Mutations in an antibody Fv modelled against a HigB family toxin

The starting design was an antibody Fv that lay across helices and strands of its target, a HigB family toxin from a type II toxin-antitoxin system of Verrucomicrobiota. All structures and binding effects described here were computed, not measured.

Target sequence: MRIITRKFLEAAKRTHAKARAPLDHWFRITRAAQWRDFNQTRKTFAHADQVTAKSGRIVTVFNITNDFRLITAIHYNRQEVFTMRFLTHAEYSKNTWIASL

Starting design: VH: EVKLLESGGGLVQPGGSQKLSCAASGFTISAYAMSWVRQAPGKGLEWIGEILPGGSTANYTPSLKDKFIISRDNAKNTLYLQMSKVRSEDTALYYCARKRFGRLDYWGQGTTLTVSS VL: DIVMTQAAFSNPVTLGTSASISCRSSKSLTDSFGITALYWYLQKPGQSPQLLIYQGSNRYSGVPDRFSSSGSGTDFTLRISRVEAEDVGVYYCAQQHGELMTFGGGTKLEIK

Predicted starting complex, target first:
């Protein structure tokens, strides 16, 4: 998968030191992956979740440890993963991000 | 607060069809994956399948794939289980549940389907 | 499919003592991130199942800390310290490592 953008992940790692190694690991695995649908994504990351935002956009959410959530949009036909939000578990649980996407 | 309420159970003859409903409140049903789980009398839990947020994508236990269709009506905030060609072994308590990150965090109280012999 | 195996009964326990419930999977449940796709549910008599443990060892909201889960790979144990009368019921392990979810057969916890 092509990840768009690495700059977003670098900013998240600077803000959250505990997320550095887990985000690097997520990046390496995801870049090497060739997922064709969400079922394949879940075989790689069994914790992944799909959510529909209010805009109707389907996002895929990854647990980056128990403390963080990486919100992405995955274009399986283009083999692209867009990084959209990086939230603490507490911020994610408020569901305010659903309205903004 | 999150609530799930199943309905549409009852007595059905073998070979018949039935549609179960699950009314959701406290959350938008289209936002998350939803599952059906059944429990035959005196038996354990059996996962039937799920419907993903992305429209019509559903996954089923392989032995049940051709018998059951999971759907939802987003306007009514309601999940459905369409059953066809029911047999006596389909007699069970049918639960709906919300799925988040692979876990079933909220369950309804279930609705009972009884297939007469 | 990933098969989840449990004994149908635990040894009966005395109130206030510890209980252990074992679960075995036919394949490793550890994902590429190191998260274990193992879940525990309790069904009390006459009730719907309720989530206890998610993703290996995490307690769900409102679950007492006397419940814990351990194990790795294919072998898992739910431990209940200081068993109370309200803990009576059937304990199911479950997995979702991919598109299919499967439950164990359930283990009935009984009090002496």

Residues are numbered sequentially along each chain, not by an antibody numbering scheme. Heavy-chain CDR-H1 and CDR-H2 met the target strand from Gln50 to Thr52 and the helix bearing Phe38, Asn39 and Arg42. Heavy-chain Phe101, in CDR-H3, rested among target Asp49, Val61, Asn63, Arg69 and Tyr92, while light-chain CDR-L1 followed the target from Thr44 to His47. Each variant was built on and compared with the reference, the best design up to that point.

Variant 1 changed heavy-chain glutamate 50 to aspartate and heavy-chain phenylalanine 101 to tryptophan. Glu50 had formed a salt bridge with target Arg42, and Phe101 had packed between target Val61, Tyr92 and their neighbours. The variant was a far poorer predicted binder. No reliable complex emerged, so a shortened reach to the arginine and an oversized ring both remained possible causes.

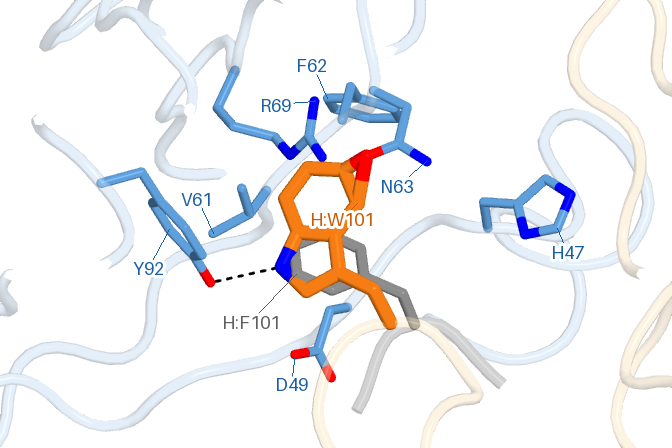
Heavy-chain phenylalanine 101 to tryptophan near target Asp49, Val61 and Tyr92, with the old side chain gray, the new one orange and target residues blue. Here and below, any dashes link polar atoms that lie close in one sampled model; only those that persist from model to model count as bonds in the text.

Variant 2 changed heavy-chain alanine 33 to isoleucine and light-chain alanine 37 to methionine. The alanines had only grazed target Gln50 and Ala46, respectively. This was a better predicted binder and became the reference. Ile33 packed against target Phe38, and Met37 against target Ala46 and His47. The larger nonpolar side chains probably filled spare room, though their separate contributions were unknown.

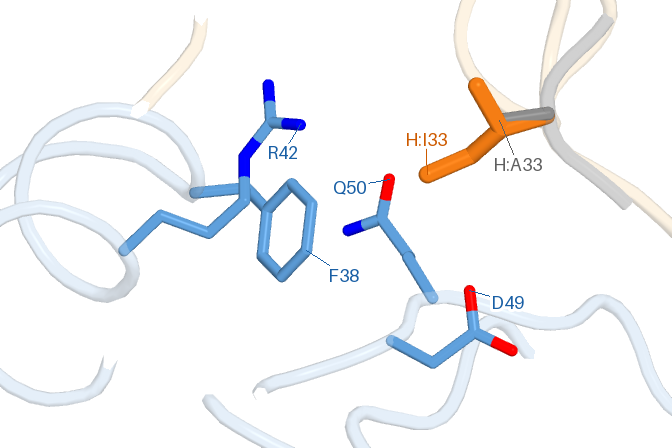
Heavy-chain alanine 33 to isoleucine, with target Phe38, Arg42 and Gln50.

Variant 3 changed heavy-chain tyrosine 32 to aspartate and heavy-chain phenylalanine 101 to leucine. Tyr32 had lightly touched target Gln50, Val51 and Ile98, and Phe101 still occupied the site by target Val61. A far poorer predicted binder resulted, with no dependable placement on the target. A charge beside nonpolar residues may have been costly, as may the branched shape of leucine.

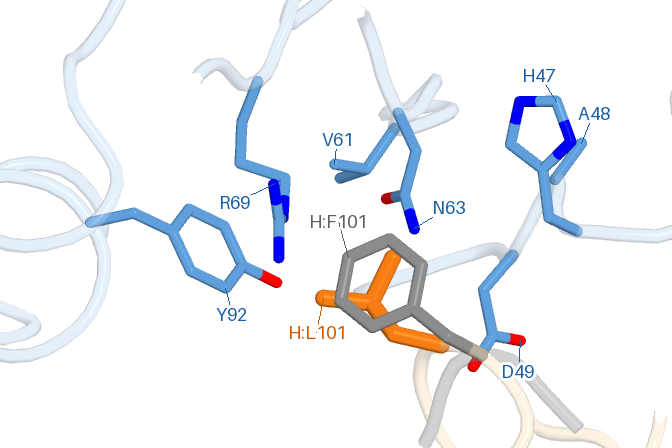
Heavy-chain phenylalanine 101 to leucine, with target Asp49, Val61, Arg69 and Tyr92.

Variant 4 changed heavy-chain alanine 31 to tyrosine and light-chain aspartate 31 to threonine. Ala31 had hydrogen-bonded to target Thr52, backbone to backbone. Asp31 had packed on target Phe45 and Ala46 and bonded to the Ala46 and His47 backbone and the His47 side chain. The pair made a much poorer predicted binder. Tyr31 reached target Val51 and Ile98 but lost the backbone bond, Thr31 scarcely met Ala46, and light-chain Ser32 lost its bonds to target His25 and Thr44. The aspartate may have been anchoring its neighbour as well as itself.

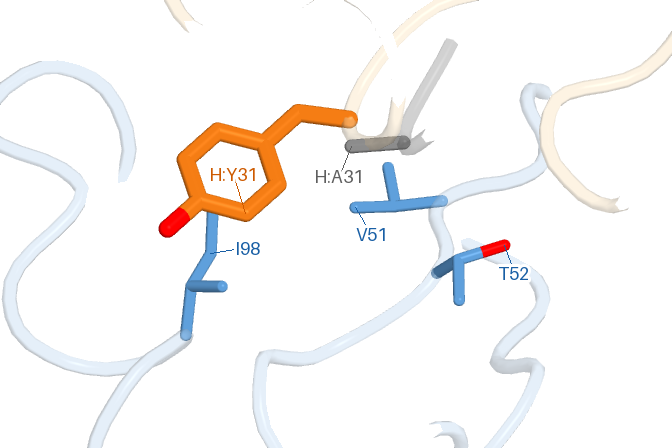
Heavy-chain alanine 31 to tyrosine, with target Val51, Thr52 and Ile98.

Variant 5 changed heavy-chain glycine 54 to alanine, in CDR-H2, and light-chain serine 32 to lysine. Gly54 had brushed target Thr52 and Ile58, while Ser32 had hydrogen-bonded to target His25 and Thr44. Predicted binding was about the same, and the reference stood. Ala54 packed on Ile58, and Lys32 kept the packing and backbone pairing with Thr44, suggesting that the serine hydroxyl was dispensable.

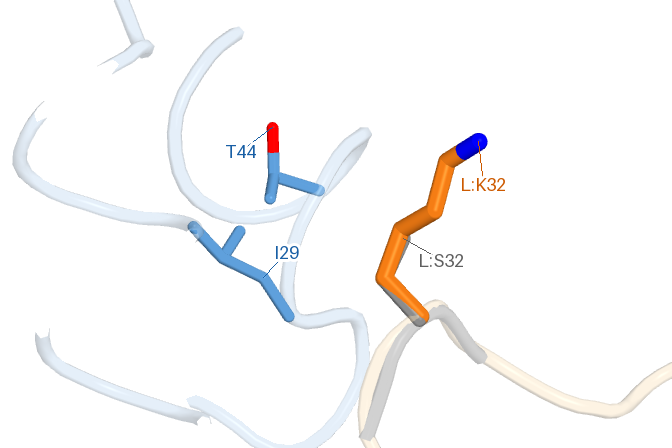
Light-chain serine 32 to lysine, with target Ile29 and Thr44.

Variant 6 changed heavy-chain alanine 31 to lysine and light-chain serine 32 to tyrosine. The old residues had bonded to target Thr52 and to target His25 and Thr44, respectively. This combination was a far poorer predicted binder. Lys31 kept its backbone bond, but Tyr32 only packed on His25, and light-chain Asp31 lost its hold on target Phe45 and Ala46. The bulky ring plausibly displaced CDR-L1, although the lysine could also have contributed.

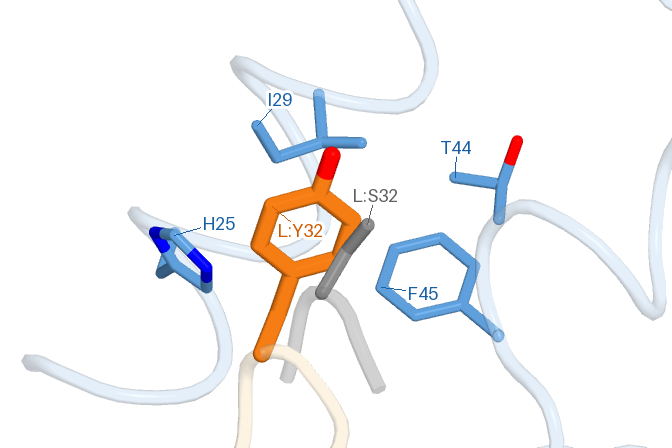
Light-chain serine 32 to tyrosine, with target His25, Ile29, Thr44 and Phe45.

Variant 7 changed heavy-chain phenylalanine 101 to tyrosine and light-chain glycine 98 to tryptophan. Phe101 had sat against target Val61 and Tyr92, and Gly98, in CDR-L3, had just reached target Arg42 and Ala46. The variant proved a much poorer predicted binder and could not be placed with confidence. Either the added hydroxyl or a large ring replacing glycine could have crowded the interface.

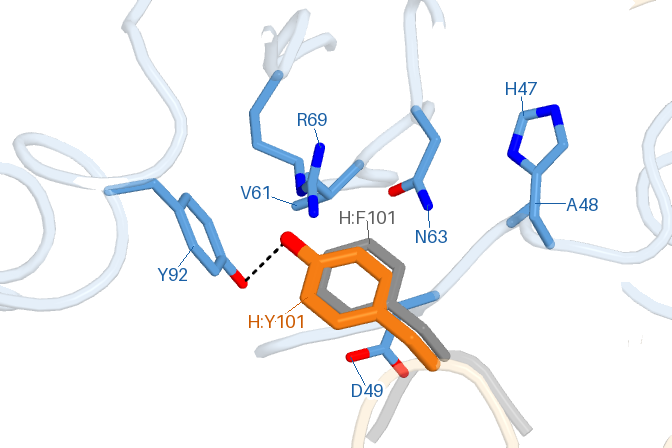
Heavy-chain phenylalanine 101 to tyrosine, with target Asp49, Val61, Asn63 and Tyr92.

Variant 8 changed heavy-chain serine 30 to leucine and phenylalanine 101 to leucine, and light-chain aspartate 31 to serine and tyrosine 54 to serine. Ser30 had bonded through its backbone to target Thr52, Phe101 had packed around target Val61, Asp31 had gripped target Ala46 and His47, and the framework residue Tyr54 had grazed target Asn66 and His89. The result was a far poorer predicted binder. Both leucines kept most of the old contacts, but neither new serine held steadily to the target, and light-chain Ser32 lost its backbone bonds. Loosening of CDR-L1 was therefore a likely contributor.

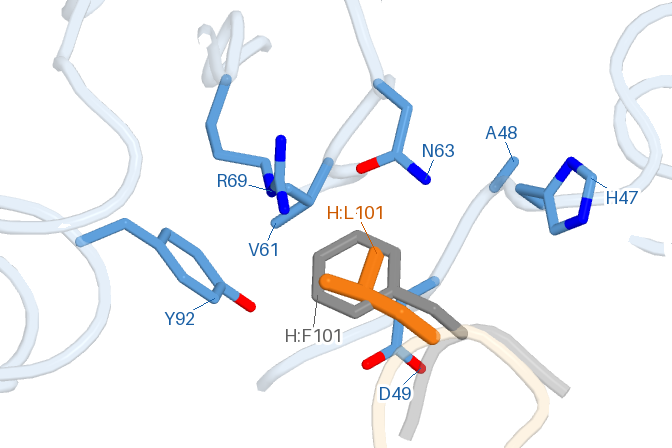
Heavy-chain phenylalanine 101 to leucine, with target His47, Asp49, Val61 and Tyr92.

Variant 9 changed heavy-chain serine 30 to threonine and light-chain aspartate 31 to leucine. Ser30 had bonded to target Thr52, and Asp31 to target Ala46 and His47. This was a poorer predicted binder. Thr30 hardly touched Thr52, Leu31 merely packed on Ala46, and light-chain Ser32 again lost its hydrogen bonds. Leucine resembles aspartate in shape but cannot accept hydrogen bonds, which pointed to the carboxylate as the important feature.

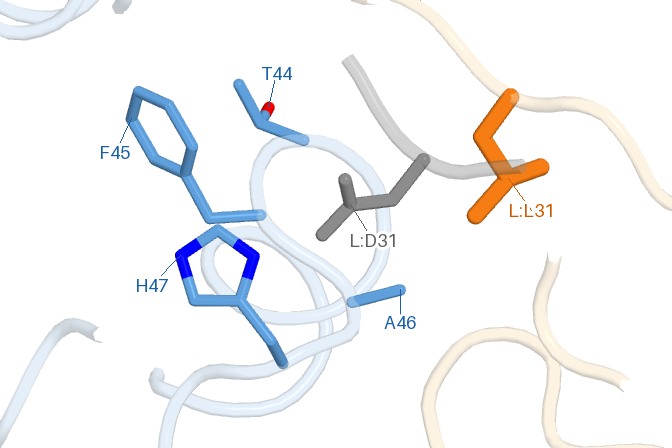
Light-chain aspartate 31 to leucine, with target Thr44, Phe45, Ala46 and His47.

Variant 10 changed heavy-chain proline 53 to alanine and light-chain isoleucine 35 to valine. Pro53 had packed on target Gln50 and Val51, and Ile35 on target His47. The variant was neither a better nor a poorer predicted binder and was not kept. Both smaller residues preserved the packing, which probably explained the tolerance. New backbone bonds from heavy-chain Ala53 and Gly54 to target Gln50 and Thr52 brought no net gain.

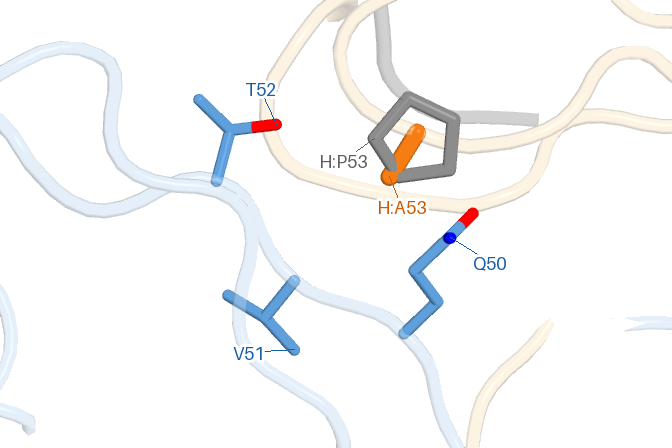
Heavy-chain proline 53 to alanine, with target Gln50, Val51 and Thr52.

Variant 11 changed heavy-chain alanine 31 to valine and light-chain glutamate 99 to threonine. Ala31 had paired with the target Thr52 backbone, while Glu99, in CDR-L3, had packed on target Asn39 and formed a salt bridge with target Lys43. The two mutations left predicted binding essentially unchanged, and the reference was retained. Val31 kept the backbone bond, and Thr99 packed on Asn39 and target Arg42. The salt bridge apparently mattered little or was offset by that packing.

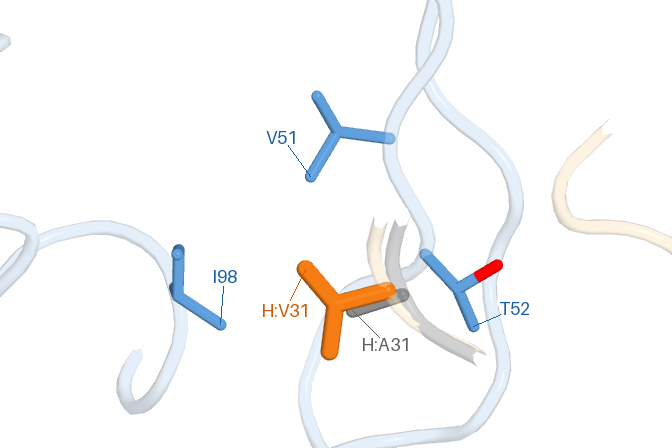
Heavy-chain alanine 31 to valine, with target Val51, Thr52 and Ile98.

Variant 12 changed heavy-chain serine 30 to glycine, alanine 31 to valine and phenylalanine 101 to methionine, and light-chain phenylalanine 33 to asparagine. Ser30 and Ala31 had bonded to target Thr52, Phe101 had filled the site by target Val61, and Phe33 had packed on target Pro22, His25, Trp26, Phe45, His47 and Ile64. Together they made a better predicted binder, and all were carried into the new reference.

Gly30 lost its bond, while Val31 kept its own and reached target Ile98. Met101 packed on target His47, Asp49, Val61, Phe62 and Tyr92 and bonded to Asp49 through its backbone, and its neighbour, heavy-chain Arg100, engaged target Tyr92 and Asn95. Asn33 stayed against Phe45 and His47 and bonded to the target Asn63 backbone. Flexible methionine may have fitted better than a rigid ring, and asparagine may have satisfied a free backbone group, but neither was tested alone.

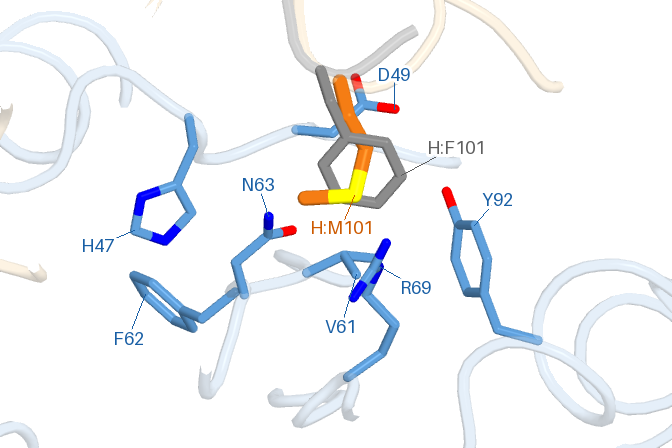
Heavy-chain phenylalanine 101 to methionine, with target His47, Asp49, Val61, Phe62 and Tyr92.

Variant 13 changed heavy-chain isoleucine 33 to threonine, and light-chain asparagine 33 to glutamine, tyrosine 54 to glycine and glutamine 96 to histidine. Ile33 had packed on target Phe38, Asn33 and Tyr54 had bonded to target Asn63 and His89, respectively, and Gln96 had skimmed target Arg42 and Ala46. It was a comparable predicted binder and was set aside. Thr33 and Gly54 gave up those contacts, and heavy-chain Glu50 lost its salt bridge. However, Gln33 bonded to the target Pro22 backbone and His96 engaged Arg42, so gains and losses may have cancelled.

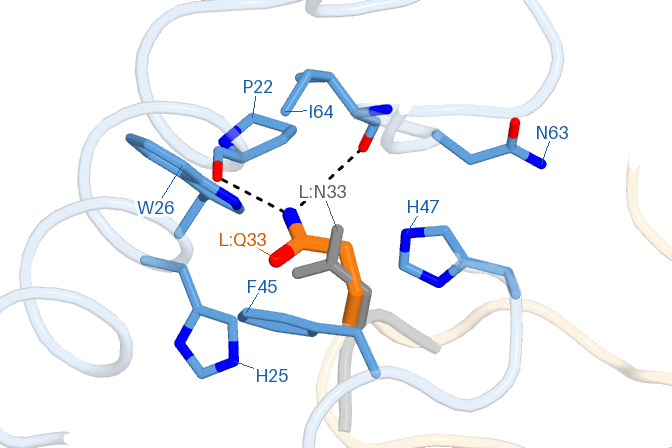
Light-chain asparagine 33 to glutamine, with target Pro22, Phe45, His47 and Asn63.

Variant 14 changed heavy-chain tyrosine 32 to phenylalanine and heavy-chain leucine 52 to isoleucine. Tyr32 had made slight contact with target Asn95 and Ile98, and Leu52 had packed on target Phe38. Predicted binding stayed about level, leaving the reference in place. Phe32 packed on Ile98 while Ile52 drew back from Phe38, perhaps an even exchange of nonpolar contact.

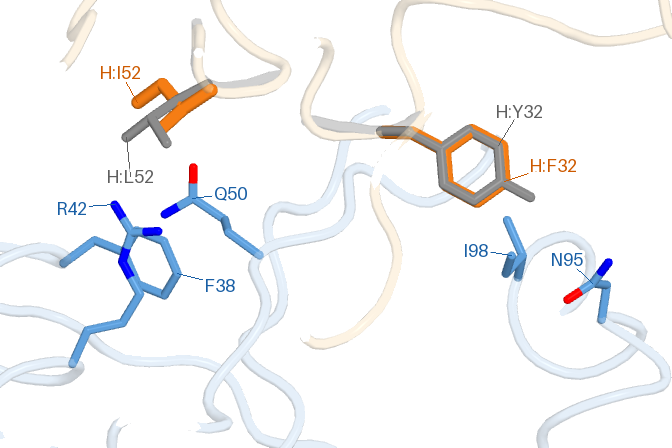
Heavy-chain leucine 52 to isoleucine and tyrosine 32 to phenylalanine, with target Phe38, Gln50, Asn95 and Ile98.

Variant 15 changed light-chain serine 32 to isoleucine and light-chain glutamate 99 to valine. Ser32 had bonded to target His25 and Thr44 and packed on Thr44 and Phe45, while Glu99 had contacted target Asn39 and Lys43. A better predicted binder emerged and took over as the reference. Ile32 kept the backbone bond to His25 and packed on target Ile29 and Phe45, and Val99 packed on Asn39 and target Arg42, although heavy-chain Ile33 left target Phe38. Threonine had made the same contacts at position 99 without evident benefit, so the nonpolar fit of Ile32 was the likelier, though unproven, source of the gain.

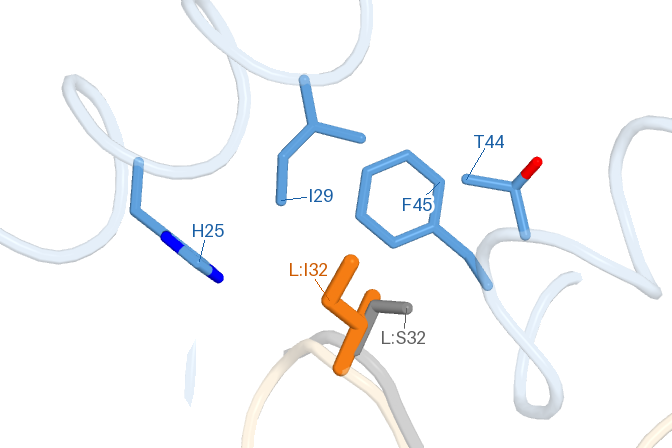
Light-chain serine 32 to isoleucine, with target His25, Ile29, Thr44 and Phe45.

Variant 16 changed heavy-chain valine 31 to aspartate and heavy-chain leucine 52 to histidine. Val31 had paired with target Thr52 and packed on target Ile98, and Leu52 had rested on target Phe38. This variant was a far poorer predicted binder. Asp31 kept the backbone bond but left Ile98, while His52 stayed on Phe38 and added a hydrogen bond to target Arg42. The contacts did not fully explain the drop, though placing polar groups against nonpolar surface may have been costly.

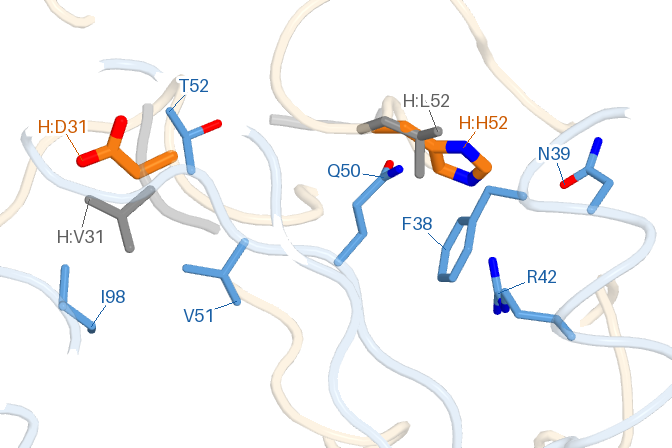
Heavy-chain valine 31 to aspartate and leucine 52 to histidine, with target Phe38, Arg42, Thr52 and Ile98.

The best design was variant 15, which combined the mutations of variants 2, 12 and 15. It was a far better predicted binder than the starting design, with a confidently modelled interface.

Final design: VH: EVKLLESGGGLVQPGGSQKLSCAASGFTIGVYIMSWVRQAPGKGLEWIGEILPGGSTANYTPSLKDKFIISRDNAKNTLYLQMSKVRSEDTALYYCARKRMGRLDYWGQGTTLTVSS VL: DIVMTQAAFSNPVTLGTSASISCRSSKSLTDINGITMLYWYLQKPGQSPQLLIYQGSNRYSGVPDRFSSSGSGTDFTLRISRVEAEDVGVYYCAQQHGVLMTFGGGTKLEIK

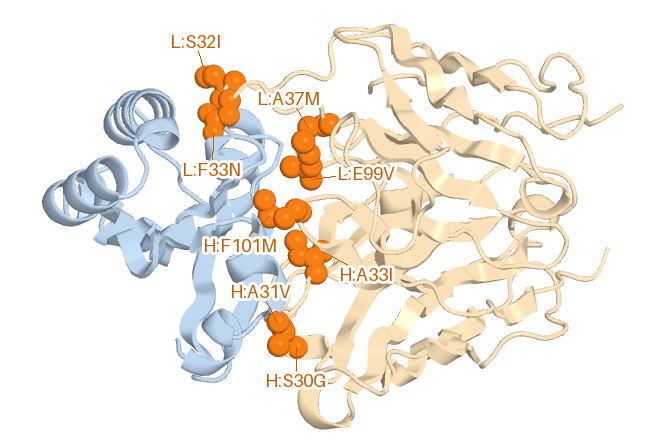
The final complex, with the target pale blue, the binder pale orange and side chains that differ from the start shown as orange spheres.

Overall, the predictions favored polar anchors surrounded by moderately sized nonpolar side chains, with the caveat that every mutation was tested in combination. The clearest anchor was light-chain Asp31, bonded to target Ala46 and His47, since every variant replacing it was a poorer predicted binder. Around it, the favored light-chain residues were isoleucine at 32 against target Ile29 and Phe45, an amide at 33 within reach of target backbone, and methionine at 37 over target Ala46 and His47. Light-chain position 99 did not need a charge.

On the heavy chain, the predictions favored methionine at 101 between target Val61 and Tyr92, with Arg100 bonded to Tyr92 and Asn95. They also favored a small nonpolar residue at 31 that preserved backbone pairing with target Thr52, and aliphatic side chains at 33 and 52 near target Phe38. Changes to avoid, judging from the poorer predicted binders, were tryptophan, tyrosine or leucine at heavy-chain 101, bulk or charge at heavy-chain 31, aspartate at heavy-chain 32 or 50, histidine at heavy-chain 52, and large rings at light-chain 32 or 98.